# Design review: a minibinder against UPF0434 protein HKN36_05090

The binder covered a surface of loops and a short helical stretch on UPF0434 protein HKN36_05090, from Pseudomonadota. This surface was largely hydrophobic, with a few charged side chains.

Target sequence: MADAAQKTGDEKKPKQDIDPMMLSALVCPKTRGPLIHDTDTQELISKKAKLAYPIREGVPIMLIEEAREI

Starting binder, 91 residues: GRILLALPLEDPNPPPEHKPYEIYENYFKSNEEFINYLRKVIGSKKALEKVKNIVENLEKKGYVIEKAVVEPDKEGKPDYYIVTILARRLQ

Modelled complex:
Amino acid sequence: MADAAQKTGDEKKPKQDIDPMMLSALVCPKTRGPLIHDTDTQELISKKAKLAYPIREGVPIMLIEEAREI
Amino acid sequence: GRILLALPLEDPNPPPEHKPYEIYENYFKSNEEFINYLRKVIGSKKALEKVKNIVENLEKKGYVIEKAVVEPDKEGKPDYYIVTILARRLQ
Repeated sequence: MADAAQKTGDEKKPKQDIDPMMLSALVCPKTRGPLIHDTDTQELISKKAKLAYPIREGVPIMLIEEAREI
Repeated sequence: GRILLALPLEDPNPPPEHKPYEIYENYFKSNEEFINYLRKVIGSKKALEKVKNIVENLEKKGYVIEKAVVEPDKEGKPDYYIVTILARRLQ
């Protein structure tokens, strides 16, 4: 059996994580304060604004109407 | 869909055309147009490179910068700016 360990991903998976350089460069658009990256929920947390901005396909969606209130 | 990003910049030598405490808002039809605009607004090579890297990252993911706002970050401090970028994903 030449290839019992199936290569299910046969190609590189698209990168879905936010680029560390992008993450380090951003601030909350509402408060201009720091952001905390929550890798479990894929969000950027602005504690000062009490908002969690979603990250989708490695890009943060920093629109207030898309944010989760915390 | 659209995304919005906000970046702080430190630009101690802004071009003389850009006055402190003013807000500049511009619209673009391409990322090249946006980068050309940035070269007129940002005097710091380091600050310009920071924004260019963000734009390159977004471009690889299929986004085009539609609008940017450059505004003072800190009252009374002419060297500090926030650049807010609105980008749209191409289909």

The binder's first strand made backbone hydrogen bonds to target V27 and M62, its second helix lay against target M21 and M22, and its later strands reached target R32 and E57. All structures and binding outcomes here were predicted from modeled complexes, not measured. Each mutant of the binder was compared with the reference, meaning the best design up to that point.

## 1. N57R

With N57R included, the binder was predicted to track the reference closely. On the second helix, N57 had hydrogen-bonded to target D19 and touched target M22. Arginine formed a salt bridge with D19 and leaned on target M21 instead, apparently an even trade. The mutation was not kept.

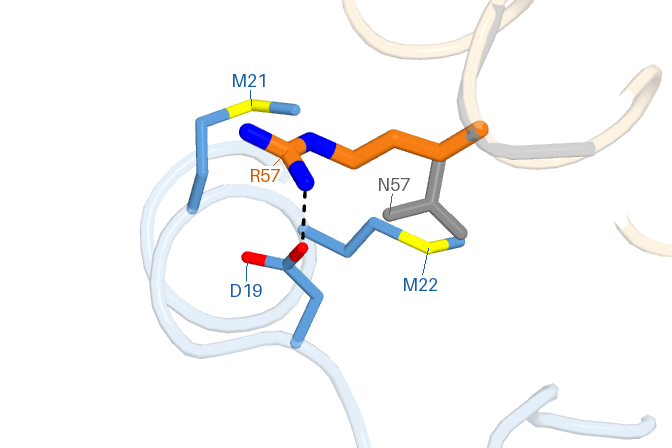
N57R beside target D19, M21 and M22, with the old side chain gray, the new one orange and target residues blue. Only one of the repeated predictions is pictured each time, with dashes for its possible hydrogen bonds; the description keeps to bonds found in a majority of the models.

## 2. I3L

The computed verdict on I3L was improved binding. Both side chains rested on target V59 and I61 from the first strand, so the contacts alone did not explain the gain. Leucine branches farther from the backbone and may have fitted this hydrophobic patch more comfortably. The mutant became the reference.

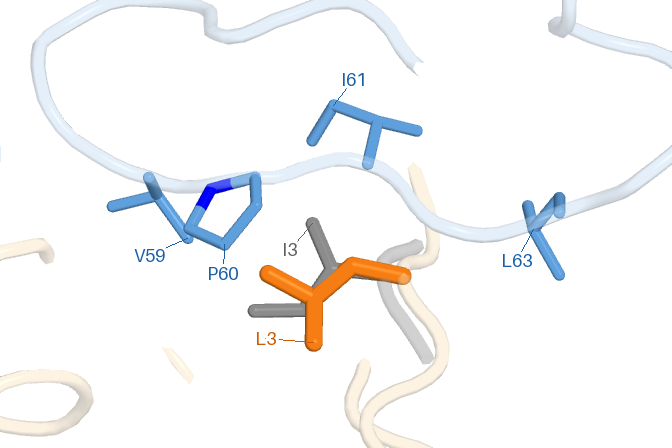
I3L with target V59, P60, I61 and L63.

## 3. L4W

Following L4W, predicted binding was far weaker. Binder L4 had sat against target P29 and L63 while its backbone hydrogen-bonded to target M62. The mutant could not be placed reliably, suggesting that the bulky indole did not fit beside that backbone pairing. Leucine stayed.

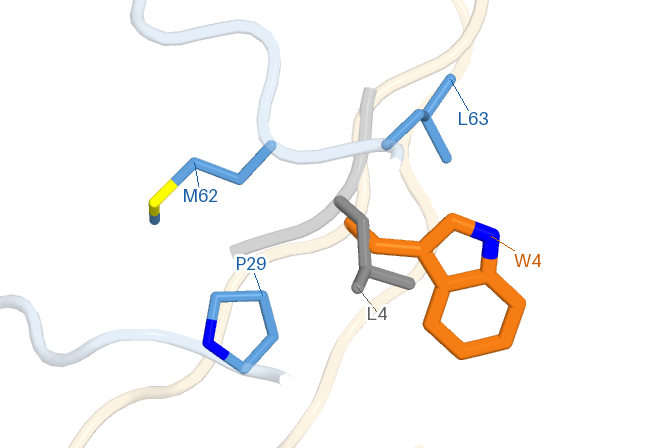
L4W laid onto the reference pose, with target P29, M62 and L63.

## 4. L7Y

The L7Y mutant was expected to bind far worse. Binder L7, on the first strand, had only grazed target A25, L26 and V27, yet tyrosine left no dependable pose. So light a contact explained little, though the ring or its hydroxyl may have suited these nonpolar surroundings poorly. It was discarded.

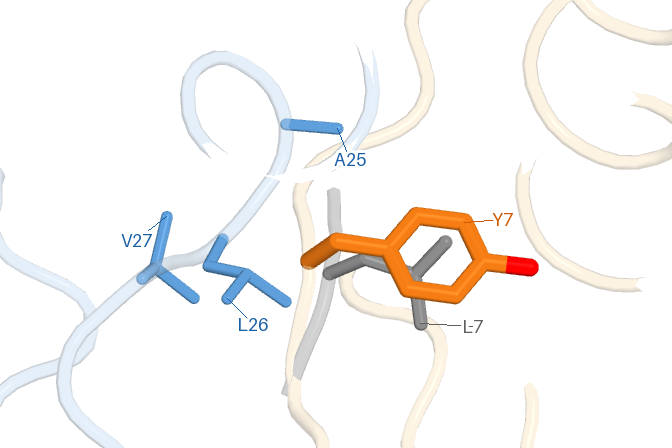
L7Y near target A25, L26 and V27.

## 5. R2K+R89M

Carrying R2K+R89M, the binder was predicted to fall far below the reference. Binder R2 and R89 had formed salt bridges with target E65 and E57, respectively. Lysine shortened one charged side chain and methionine removed the other charge. No credible complex emerged, and the pair was dropped without either mutation being singled out.

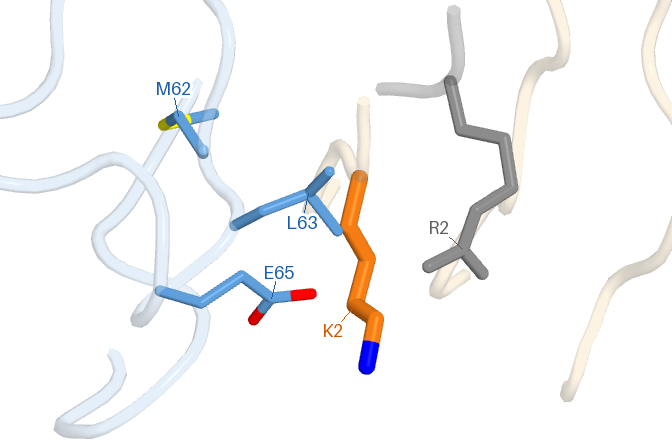
R2K laid onto the reference pose, with target M62, L63 and E65.

## 6. A6I

For A6I, the modeled verdict was sharply reduced binding. Binder A6 had touched target P29 and shared a backbone hydrogen bond with target V27. Isoleucine gave no trustworthy pose, plausibly because a branched side chain lacked room where the backbones met. Alanine was retained.

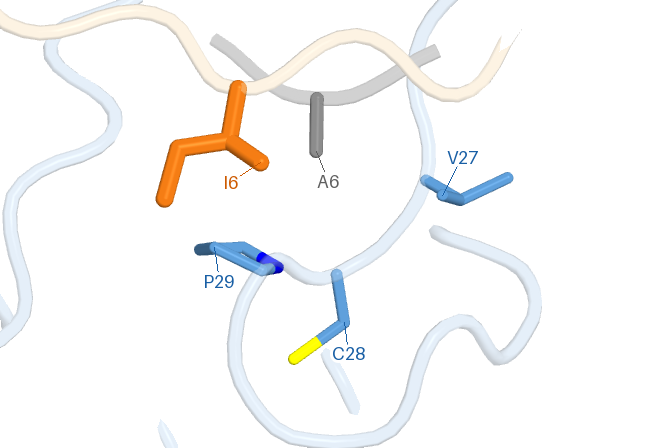
A6I with target V27, C28 and P29.

## 7. R2K+E71H

After R2K+E71H, computed binding was much weaker. Binder R2 had paired with target E65, and binder E71 had lain against target R32 in a salt bridge that histidine would not replace. The mutant's placement was uncertain, and it was set aside. The recurrence of R2K cast suspicion on it, but each time its partner had also altered a salt-bridging residue.

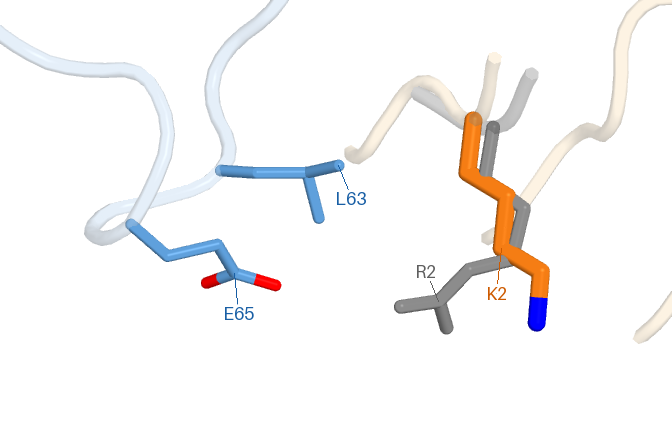
R2K superposed on the reference pose, with target L63 and E65.

## 8. P8R

The P8R mutant was predicted to bind better. Arginine kept proline's contact with target V27 and added a backbone hydrogen bond to target A25. Proline lacks an amide hydrogen, so replacing it plausibly extended the strand's pairing.

Binder L7 also settled onto target A25 and L26, binder K50 moved from target A25 to M21, and binder N57 eased off target M22. This became the reference, carrying I3L+P8R.

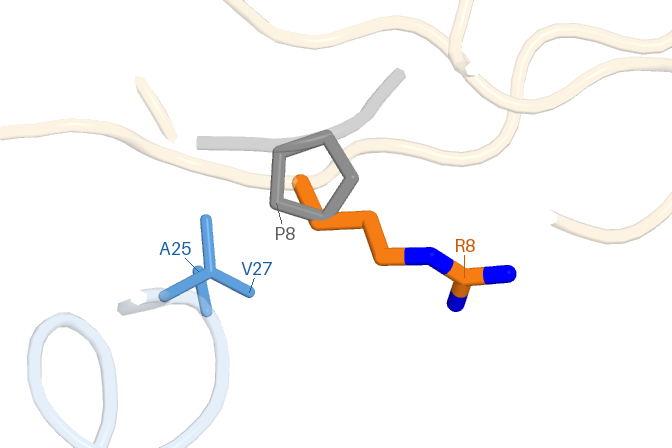
P8R beside target A25 and V27.

## 9. K50I+N53K

With K50I+N53K in the second helix, predicted binding stayed close to the reference. Binder I50 touched target M21 as lysine had. Binder N53 had also rested on M21, whereas K53 only brushed it and target D19, and binder L58 lost contact with target M22. The mutations may have been neutral or offsetting, and the pair was not adopted.

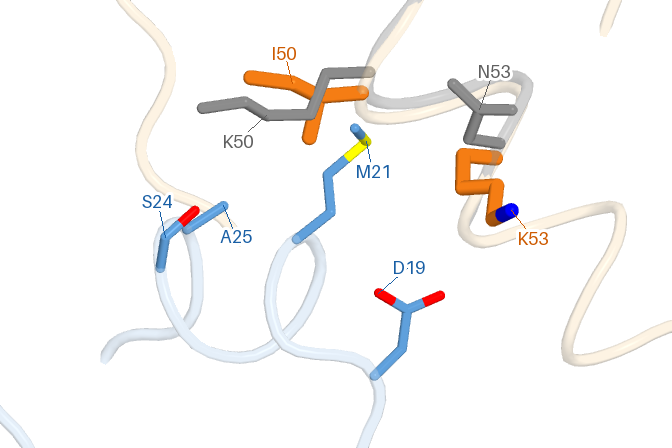
K50I+N53K with target D19, M21, S24 and A25.

## 10. R8A

The prediction for R8A was reduced binding. Alanine preserved the backbone hydrogen bond to target A25 but lost the packing against target V27. This suggested that the position also needed a side chain long enough to cover that valine. Arginine stayed.

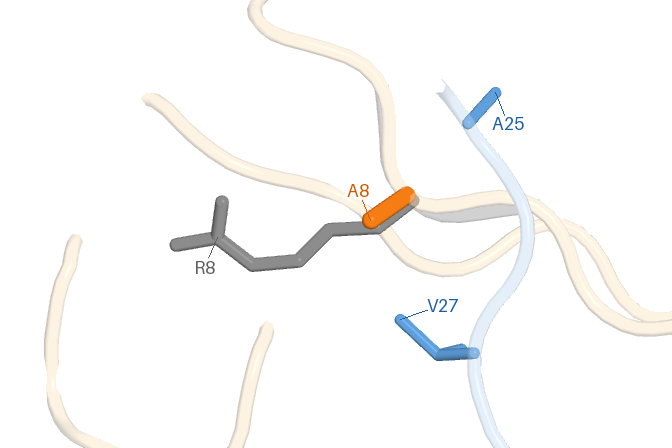
R8A beside target A25 and V27.

## 11. Y27E+N57L

Following Y27E+N57L, modeled binding was about as strong as before. Binder position 27, on the second strand, made no lasting target contact with either residue. Binder L57 lay against target D19 and M22, which asparagine had only skimmed, but neighboring L58 lost its contact with M22, perhaps canceling any benefit. The reference stood.

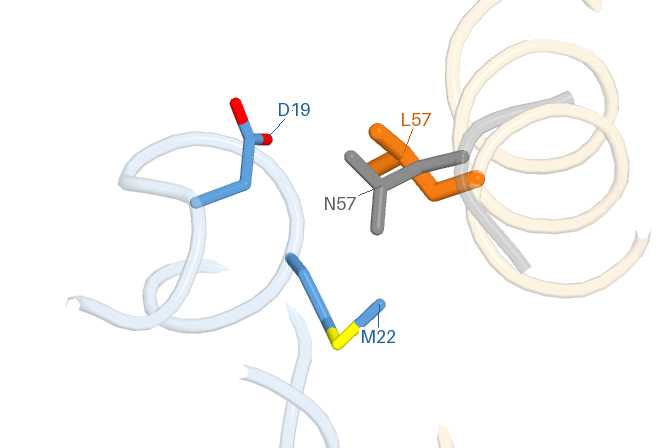
N57L with target D19 and M22.

## 12. L7W

The L7W mutant bound worse in the prediction. Tryptophan retained leucine's contacts with target A25 and L26. Binder R8 gained a hydrogen bond to the backbone of target R32, and binder I82 reached target V27, but binder K50 and L58 lost target M21 and V59, respectively. The large ring may have nudged the second helix away, and it was not kept.

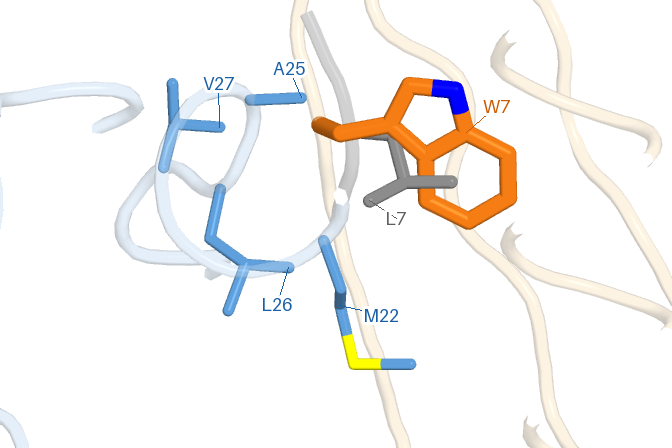
L7W among target M22, A25, L26 and V27.

## 13. A6L

With A6L present, the binder was expected to underperform the reference. Leucine kept alanine's contacts and added packing against target V27. However, binder L4 lost both its contact with target P29 and its backbone bond to target M62, while binder E71 no longer lay against target R32. The added bulk seemed to loosen its surroundings, and alanine remained.

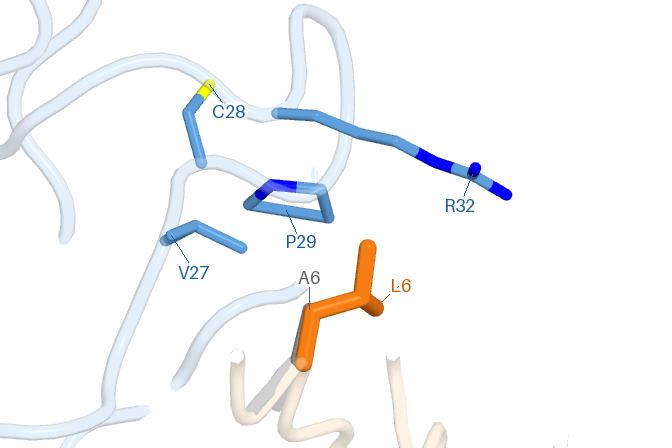
A6L with target V27, C28, P29 and R32.

## 14. R8W+R89K

The computed verdict on R8W+R89K was essentially unchanged binding. Like arginine, binder W8 covered target V27 and made the backbone bond to target A25, while binder K89 preserved the salt bridge to target E57. Both positions appeared to tolerate substitutes that did the same job. The reference was unchanged.

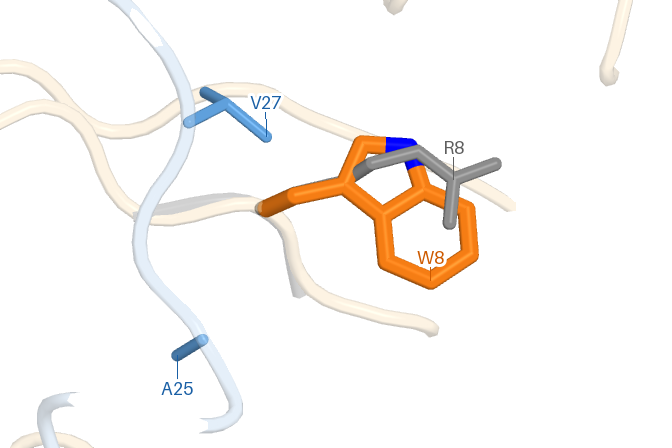
R8W beside target A25 and V27.

## 15. A6V

After A6V, predicted binding was weaker. Valine kept alanine's contacts and added packing against target V27, and binder K50 gained a hydrogen bond to target S24. Yet binder L4 left target P29, and target R32 lost its packing with binder E71 and its hydrogen bond to the backbone of binder P72. Even valine seemed too large, and it was dropped.

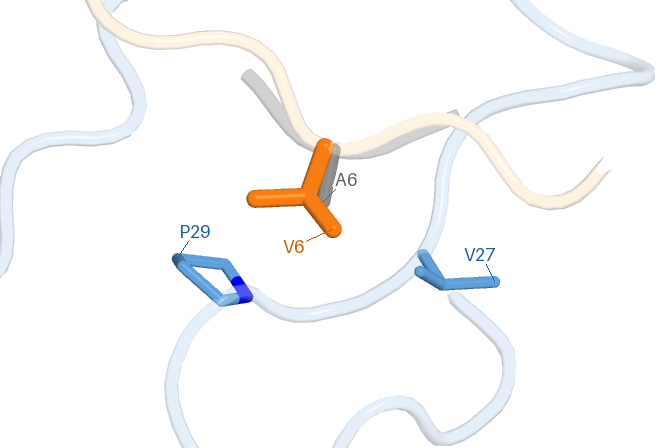
A6V with target V27 and P29.

## 16. L3M+K50I

The L3M+K50I mutant was expected to bind better. Binder position 3 still touched target V59, and position 50 still touched target M21, so the contacts offered no clear explanation. Flexible methionine may have fitted better, or nonpolar isoleucine may have suited M21 more than lysine did. Neither was tested alone, and both entered the reference.

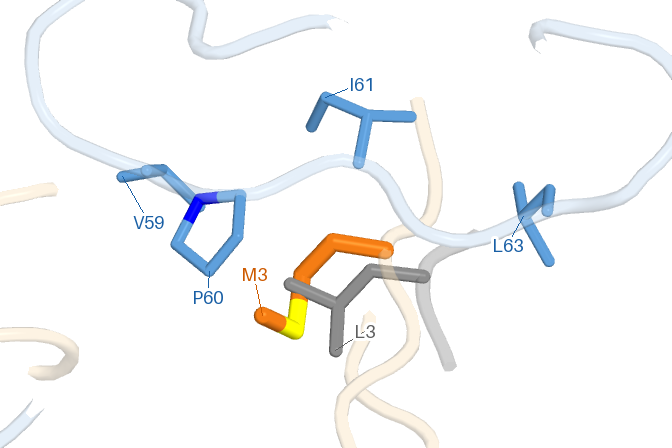
L3M with target V59, P60, I61 and L63.

## 17. M3L+E17G

With M3L+E17G included, the binder was predicted to trail the reference. Leucine kept methionine's contact with target V59 and added target I61, while binder L5 gained target M62, so the contacts did not account for the decline. Binder loop position 17 had no stable target contact before or after. Either losing methionine or loosening the loop with glycine could have been responsible, and the pair was rejected.

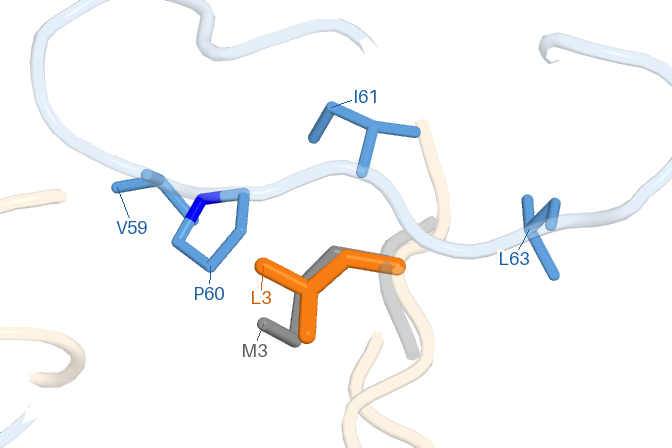
M3L with target V59, P60, I61 and L63.

## The resulting design

The best design was mutant 16, which differed from the start by I3M+P8R+K50I and was predicted to bind far better than it.

Final sequence: GRMLLALRLEDPNPPPEHKPYEIYENYFKSNEEFINYLRKVIGSKKALEIVKNIVENLEKKGYVIEKAVVEPDKEGKPDYYIVTILARRLQ

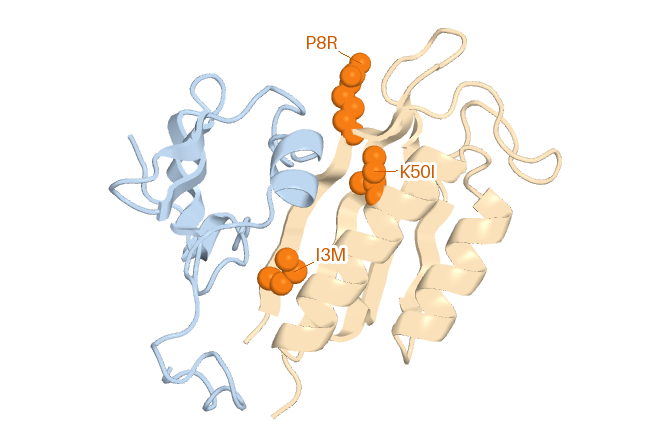
The whole final complex, with the target pale blue, the binder pale orange and the side chains of I3M+P8R+K50I as orange spheres.

## What this target wants from a binder

The predictions favored a mostly hydrophobic first strand, with backbone hydrogen bonds from binder positions 4, 6 and 8 to target M62, V27 and A25, respectively. They favored leucine at 4 and 7, a small alanine at 6, and at 8 a residue with an amide hydrogen and enough length to cover target V27, such as arginine or probably tryptophan. At binder position 3, against target V59, leucine beat isoleucine, and methionine did best in combination with binder I50 on target M21.

Around that strand, the favored design kept binder L5 on target L26 and P60, binder I54 on target M22, and binder L58 and Y63 on target V59. It also paired an acidic residue at binder position 71 with target R32, and a basic one at 89 with target E57.

The predictions disfavored larger side chains at binder position 6 and the aromatics tried at 4 and 7, even where these added local contact. They also argued for preserving binder R2 and the charges at 71 and 89, although these were changed only in pairs. New contacts from binder position 57 brought no predicted gain.